# Mutating a minibinder against a tRNA-splicing endonuclease

The target is a tRNA-splicing endonuclease from Thermoproteaceae, an enzyme that cuts introns out of precursor tRNAs. The site is a β-strand near its C-terminus, together with neighbouring helices and loops. All structures and binding outcomes here come from computation, and none has been measured.

Target sequence: MIGYLRGLAVIVEDVEFARRLYKEGFYGRFLGYDKVKRDEVEKINAPLILGLYEALYLAEKGRLKVMGEDGREVAPEELAALGRERMRNFDEIYKIYKYFRDLGYVVKSGLKFGALFSVYEKGPGIDHAPMVVVFLEPDKGISATDITRGGRLSHSVRKTWTLATVLRQTGEVVLLGFGWARL

Starting binder: RDFMYVYVIIIDDEGRPSEGYMFELDEEEIEEFAKALSGADPGDLAKDLIKLFKKKSGYKDTRFPR

The binder has 66 residues, and every higher residue number below belongs to the target. Its first strand pairs with the target's backbone from V173 to A181. Each candidate is made from, and compared with, the best design so far, called the baseline.

## The paired strand and nearby loops

The first candidate combines D2Y and I11W. D2 forms a salt bridge with R182, while I11 lies against Y99, V173 and L175 and pairs with the backbone of V173. What these mutations are predicted to do to binding is weaken it. No reliable pose emerges. Losing the charge pair or crowding the strand with tryptophan could each be responsible.

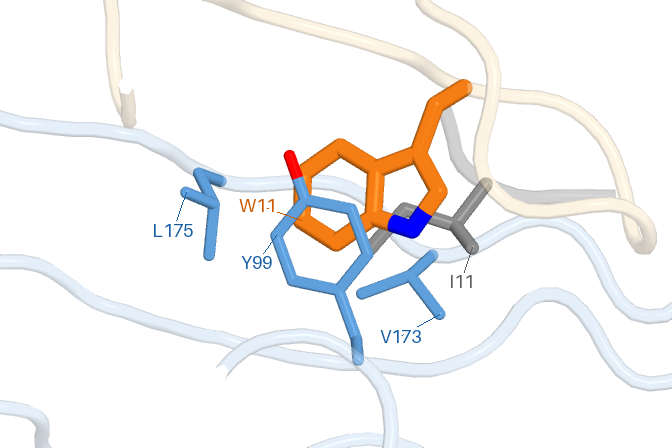
I11W beside target Y99, V173 and L175, with the old side chain in gray, the new one in orange and target residues in blue. These views use one predicted model apiece and draw its polar contacts as dashes; some don't hold up in repeat predictions, and the text doesn't count them.

Next come D13N and P42E. D13 grazes K95 and T170, and P42 rests on the target loop from P138 to G141. Once both are made, the modelled interaction is preserved at about the baseline's level. N13 hydrogen-bonds to K95 and the T170 backbone, and E42 moves to R168. Y7 loses its hydrogen bond to T162, so gains and losses may cancel. The baseline stays.

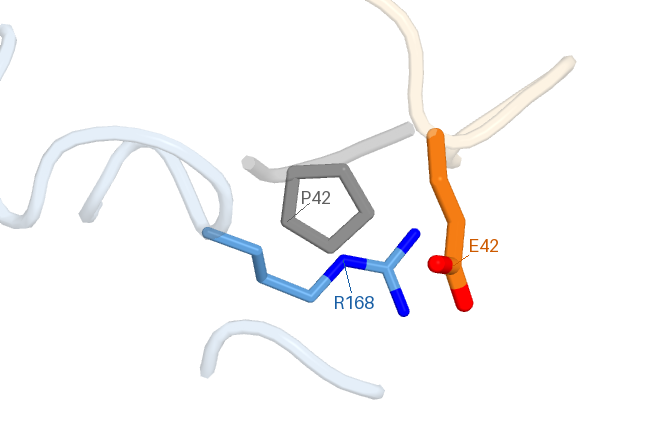
P42E near target R168, with the old binder laid onto the new pose.

Another candidate carries I9S, E14P, A34P and P42G. I9 touches Y99 and L175, E14 brushes K98, A34 meets A144 and I147, and P42 sits on the P138 loop. This set disfavors predicted binding, and the binder cannot be placed with confidence. Serine removes hydrophobic surface from the strand and proline tends to disrupt a helix, but no single cause is isolated.

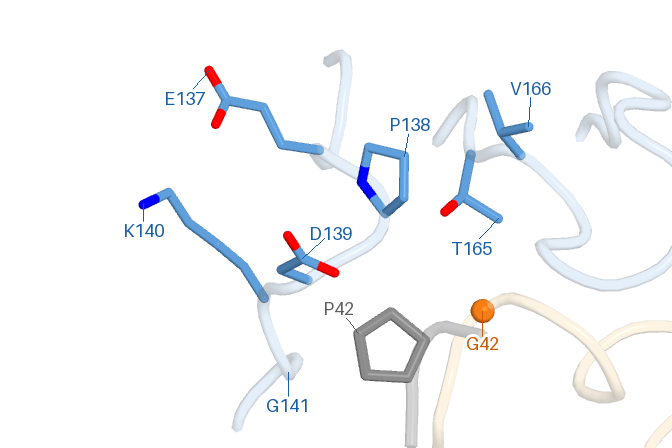
P42G beside target residues E137 to G141, T165 and V166.

Y5E, P17D, A40V and L49P follow. Y5 pairs with G179 and leans on W180, P17 touches Y99, A40 skims G141 and I142, and L49 contacts L176. The likely effect is that binding gets neither stronger nor weaker. E5 keeps the backbone pairing, D17 hydrogen-bonds to Y99, and V40 bonds to I142 through its backbone. These new bonds may offset the contact lost at P49. None of the mutations is kept.

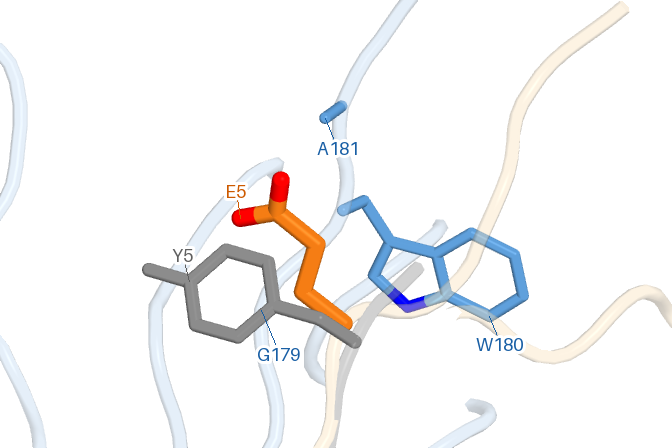
Y5E alongside target G179, W180 and A181.

F53L shrinks a residue in the binder's second helix that only just reaches L176. What it does to predicted binding is leave it essentially as is. L53 has no lasting contact, and F33 also slips off L176. The ring at position 53 seems to contribute little in this design, and the baseline is unchanged.

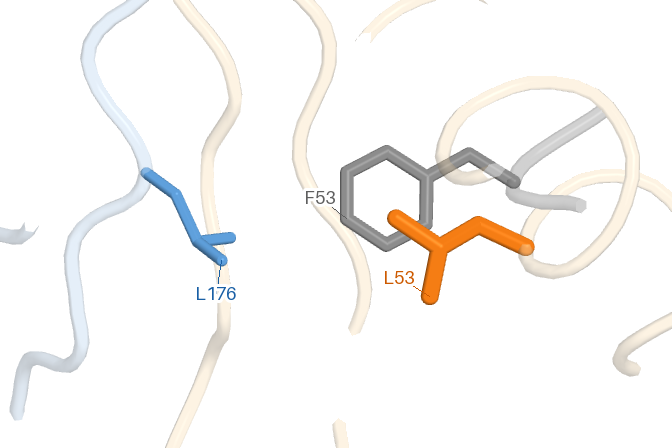
F53L near target L176.

## The strand and the first helix

The next candidate joins D2E, I9L, D13N and I30L. D2 pairs with R182, I9 lies against Y99 and L175, D13 grazes K95 and T170, and I30 makes no consistent contact. Once these are made, the computed interaction is strengthened, and the candidate becomes the baseline.

The longer E2 reaches R158 as well as R182, L9 keeps the isoleucine's contacts, and L30 settles against F178. N13 forms the same hydrogen bonds as in the earlier neutral candidate. The added charge pairing and hydrophobic contact are plausible contributors, though the credit belongs to the set.

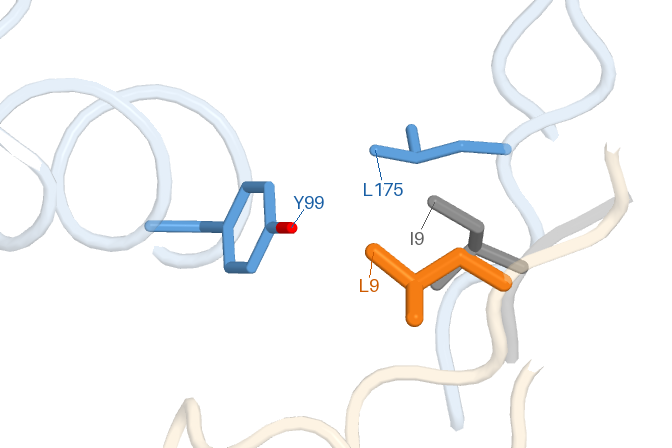
I9L beside target Y99 and L175.

E2L, M4F, Y5H and N13H are tried together. E2 bridges to R158 and R182, M4 touches W180, Y5 runs along G179 to A181, and N13 bonds to K95 and T170. The combination disfavors binding in the model. L2 cannot form salt bridges, H13 loses the hydrogen bonds, F4 shifts to G151, and H5 leaves W180. R1 also loses its backbone bond to L183. Loosening at both ends of the strand may explain the decline.

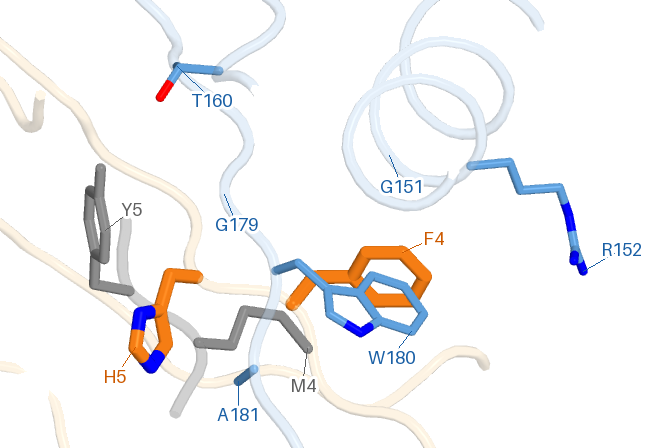
Y5H and M4F among target G151, R152, T160 and G179 to A181.

V8L comes with E31D. V8 lightly touches V174 to L176, and E31, in the first helix, has no stable partner. The likely effect is that binding gets stronger, and both mutations are carried forward. L8 remains marginal, while D31 forms a salt bridge with R152. The shorter acid may place its charge better, although it is not tested alone.

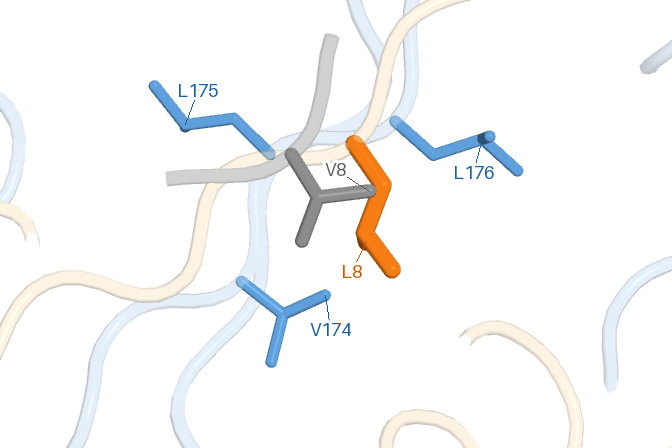
V8L next to target V174, L175 and L176.

L30H replaces a leucine now nestled among T148, G151 and F178. What this mutation is expected to do to binding is weaken it. H30 still meets T148 and F178 and even hydrogen-bonds to the I147 backbone, but the binder's Y7, I10 and F53 each lose contact with the target strand. This largely nonpolar spot probably suits leucine better than a polar ring, despite the added bond.

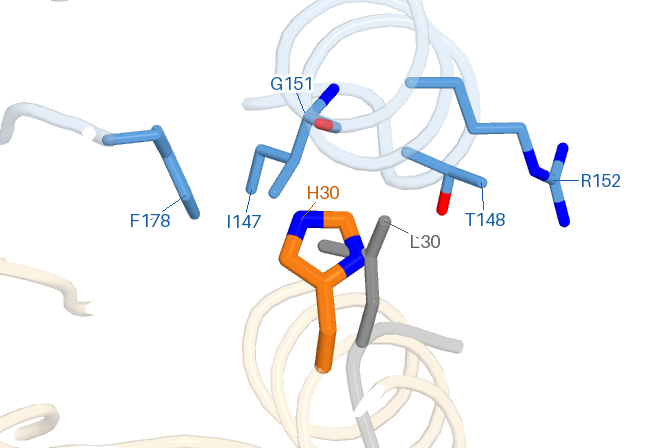
L30H among target I147, T148, G151, R152 and F178.

## The termini and the sheet faces

R1H, P42A and F64L form the next candidate. R1 bonds to L183 through its backbone, P42 rests on the P138 loop, and F64 touches F100 and Y105. Once they are made, the predicted interaction holds at roughly the baseline's level. H1 keeps the backbone bond, A42 retains only P138, and L64 adds M131. These small trades appear to balance, and the set is not adopted.

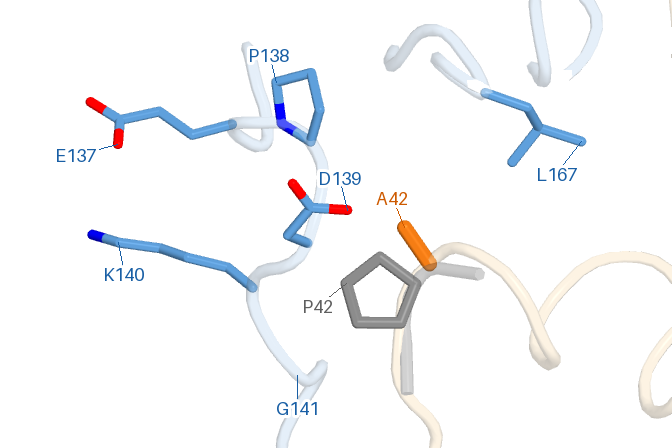
P42A beside target E137 to G141 and L167.

R1Y, L30G, L37F and L45A follow. R1 bonds to L183, L30 sits among T148, G151 and F178, L37 touches I147, and L45 touches I142. Together they disfavor predicted binding. Y1 and F37 keep their partners, whereas G30 and A45 fall out of contact. Stripping hydrophobic side chains from the helices is a plausible cause, consistent with the result for L30H.

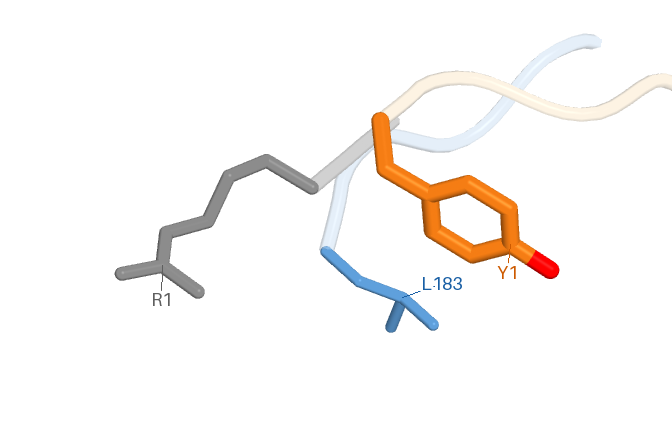
R1Y next to target L183.

I10V trims a strand residue that contacts E172 and V174. The likely effect is that binding gets no stronger or weaker. V10 keeps E172 and lets go of V174, which suggests that the latter contact is dispensable. The baseline retains isoleucine.

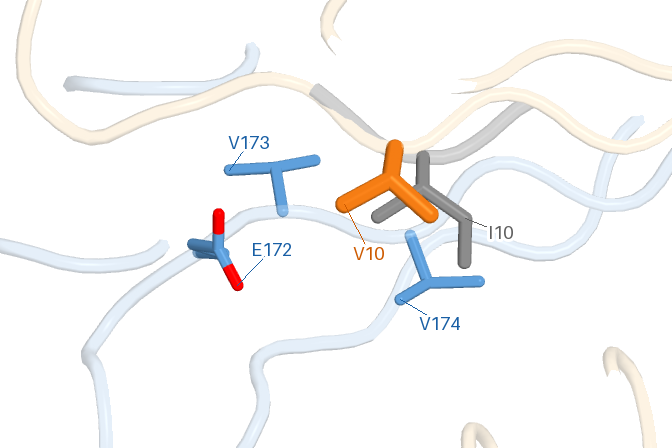
I10V alongside target E172, V173 and V174.

Y5R is paired with L8K. Y5 lies along G179 to A181, and L8 grazes V174 and L175. What the pair does to computed binding is weaken it greatly, leaving no trustworthy pose. Position 5 accepted glutamate in an earlier combination, so charge as such is not a sufficient explanation there. Positive charge may suit this arginine-bordered site poorly, or lysine may upset the nonpolar surroundings of position 8.

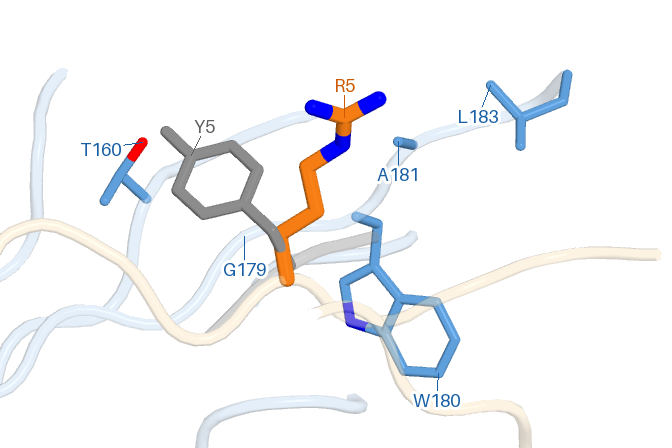
Y5R near target T160, G179 to A181 and L183.

P42A and F64L return, this time with V6A. V6 touches F178, P42 rests on the P138 loop, and F64 meets F100 and Y105. Once these are made, the modelled interaction is strengthened, giving a new baseline.

A6 still touches F178, and the binder's L25 now reaches it too. A42 only skims K140 and L167, while L64 again adds M131. Because P42A and F64L were neutral alongside R1H, V6A may make the difference by leaving room around F178. It is also possible that R1H masked a benefit.

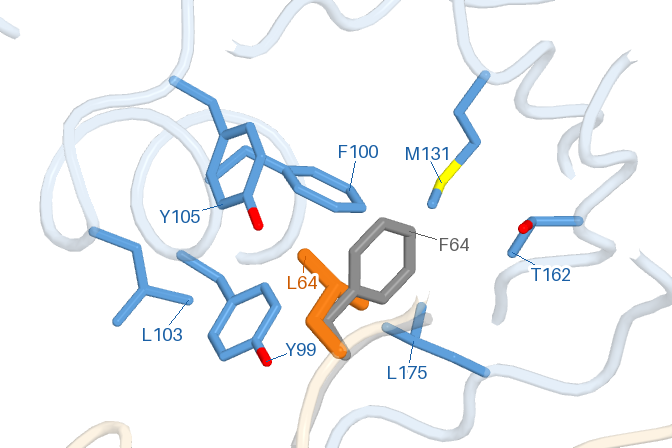
F64L among target Y99, F100, L103, Y105, M131, T162 and L175.

## The strand and the second helix

Y7E, L8I and A46S are combined. Y7 hydrogen-bonds to T162 and lies against T162 and G177, L8 grazes V174 and L175, and A46 brushes L167. These mutations disfavor binding in the prediction. E7 keeps only the backbone pairing with G177, I8 gains L176, and S46 has no persistent contact. L64 also leaves F100, Y105 and M131. The tyrosine may support both the strand and the binder's tail, though its role is not isolated.

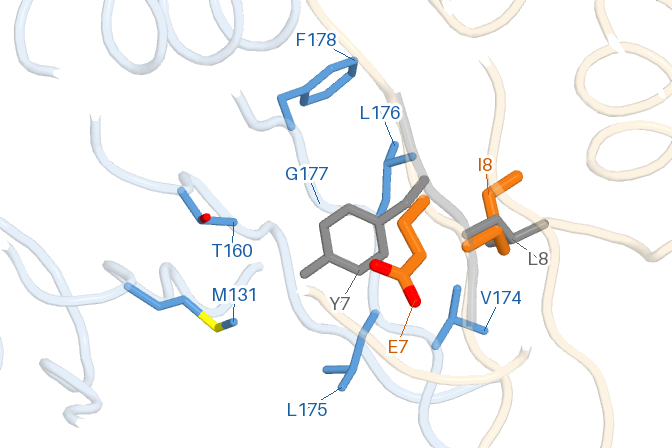
Y7E and L8I near target M131, T160 and V174 to F178.

F3V alters a residue that pairs with the A181 backbone and touches A181 and L183. The likely effect is that binding stays about the same. V3 preserves the pairing and the L183 contact, while E27 gains a hydrogen bond to H155. Valine suits a β-strand, and the aromatic ring seems unnecessary here. The mutation is not carried forward.

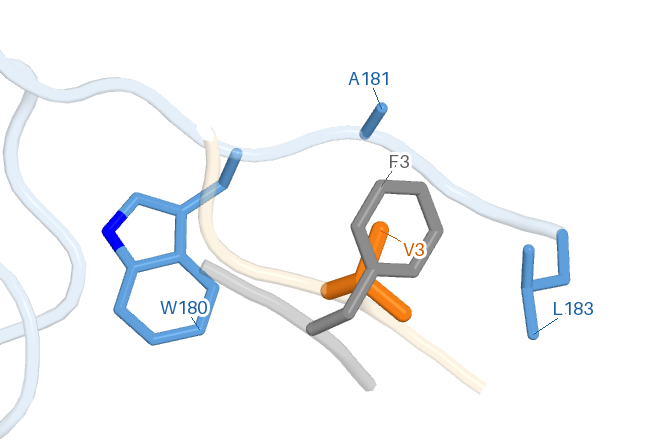
F3V beside target W180, A181 and L183.

R1L, G15L and L49W come next. R1 bonds to and rests against L183, G15 grazes Y99, and L49 lightly touches V174 and L176. What they are predicted to do to binding is weaken it severely, and no dependable pose is found. Replacing glycine may strain the loop, or tryptophan may crowd the second helix, but there are no contacts to settle the question.

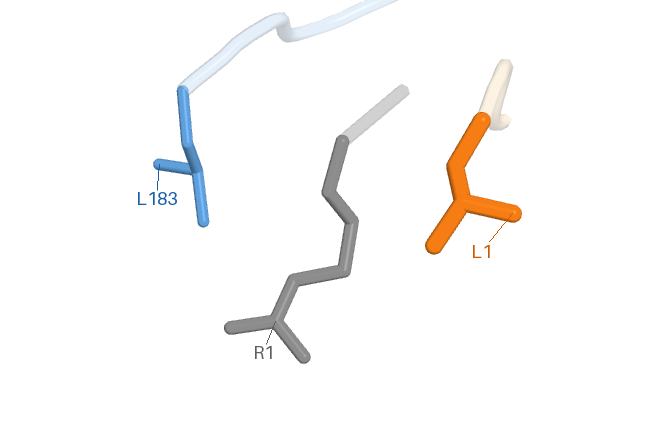
R1L near target L183, with the variant laid onto the baseline's pose.

G58A changes a loop residue that makes no sustained contact with the target. Once it is made, the predicted interaction is strengthened, and it joins the baseline. A58 does not engage the target either. Elsewhere, E27 bonds to H155 and L37 gains L176, while F33 and L45 lose contacts. The contacts do not clearly explain the gain, though alanine may stiffen the loop.

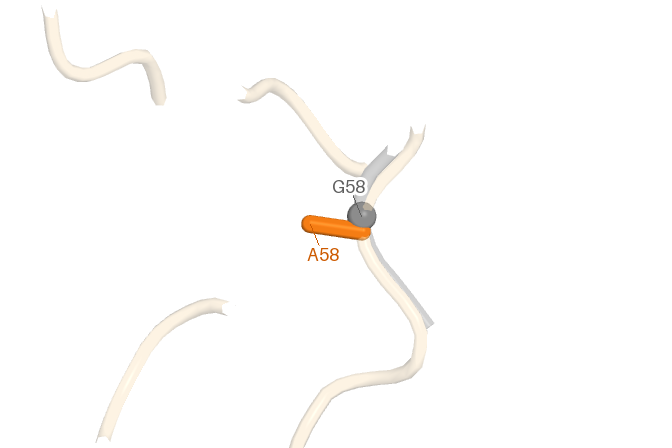
G58A, with no target residue close enough to be drawn.

## The whole interface

The best design carries D2E, V6A, V8L, I9L, D13N, I30L, E31D, P42A, G58A and F64L. It is predicted to bind far better than the starting binder, with a confidently modelled interface.

Final binder: REFMYAYLLIIDNEGRPSEGYMFELDEEELDEFAKALSGADAGDLAKDLIKLFKKKSAYKDTRLPR

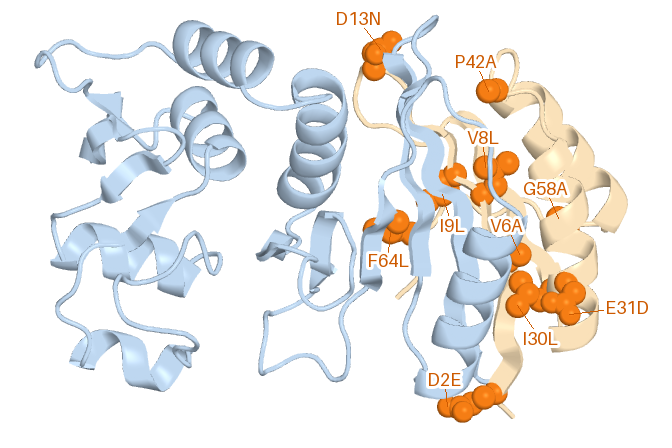
The final complex, with the target in pale blue, the binder in pale orange and side chains that differ from the start as orange spheres.

The predictions favor a binder built on strand pairing, with binder positions 3, 5, 7, 9 and 11 bonding to the target backbone from A181 to V173. Along that strand they favor tyrosine at 7 against T162, medium-sized aliphatic residues at 9 and 11 against L175, V173 and Y99, and possibly a small residue at 6 beside F178. Positions 3 and 10 tolerate valine.

Around the strand, they favor leucine at 30 against F178, with hydrophobic residues at 34, 37 and 45 covering A144, I147, L176 and L167. Leucine at 64 fits among F100, Y105 and M131. At the rim, the preferred designs place acids at 2 and 31 opposite R158 and R152, and asparagine at 13 beside K95 and T170. Alanine is favored over glycine at 58, outside the interface.

The clearest thing to avoid is histidine at 30. Evidence from combined mutations also argues against glycine at 30, losing the acid at 2 or the tyrosine at 7, positive charge at 5 and 8, tryptophan at 11 or 49, and proline at 34.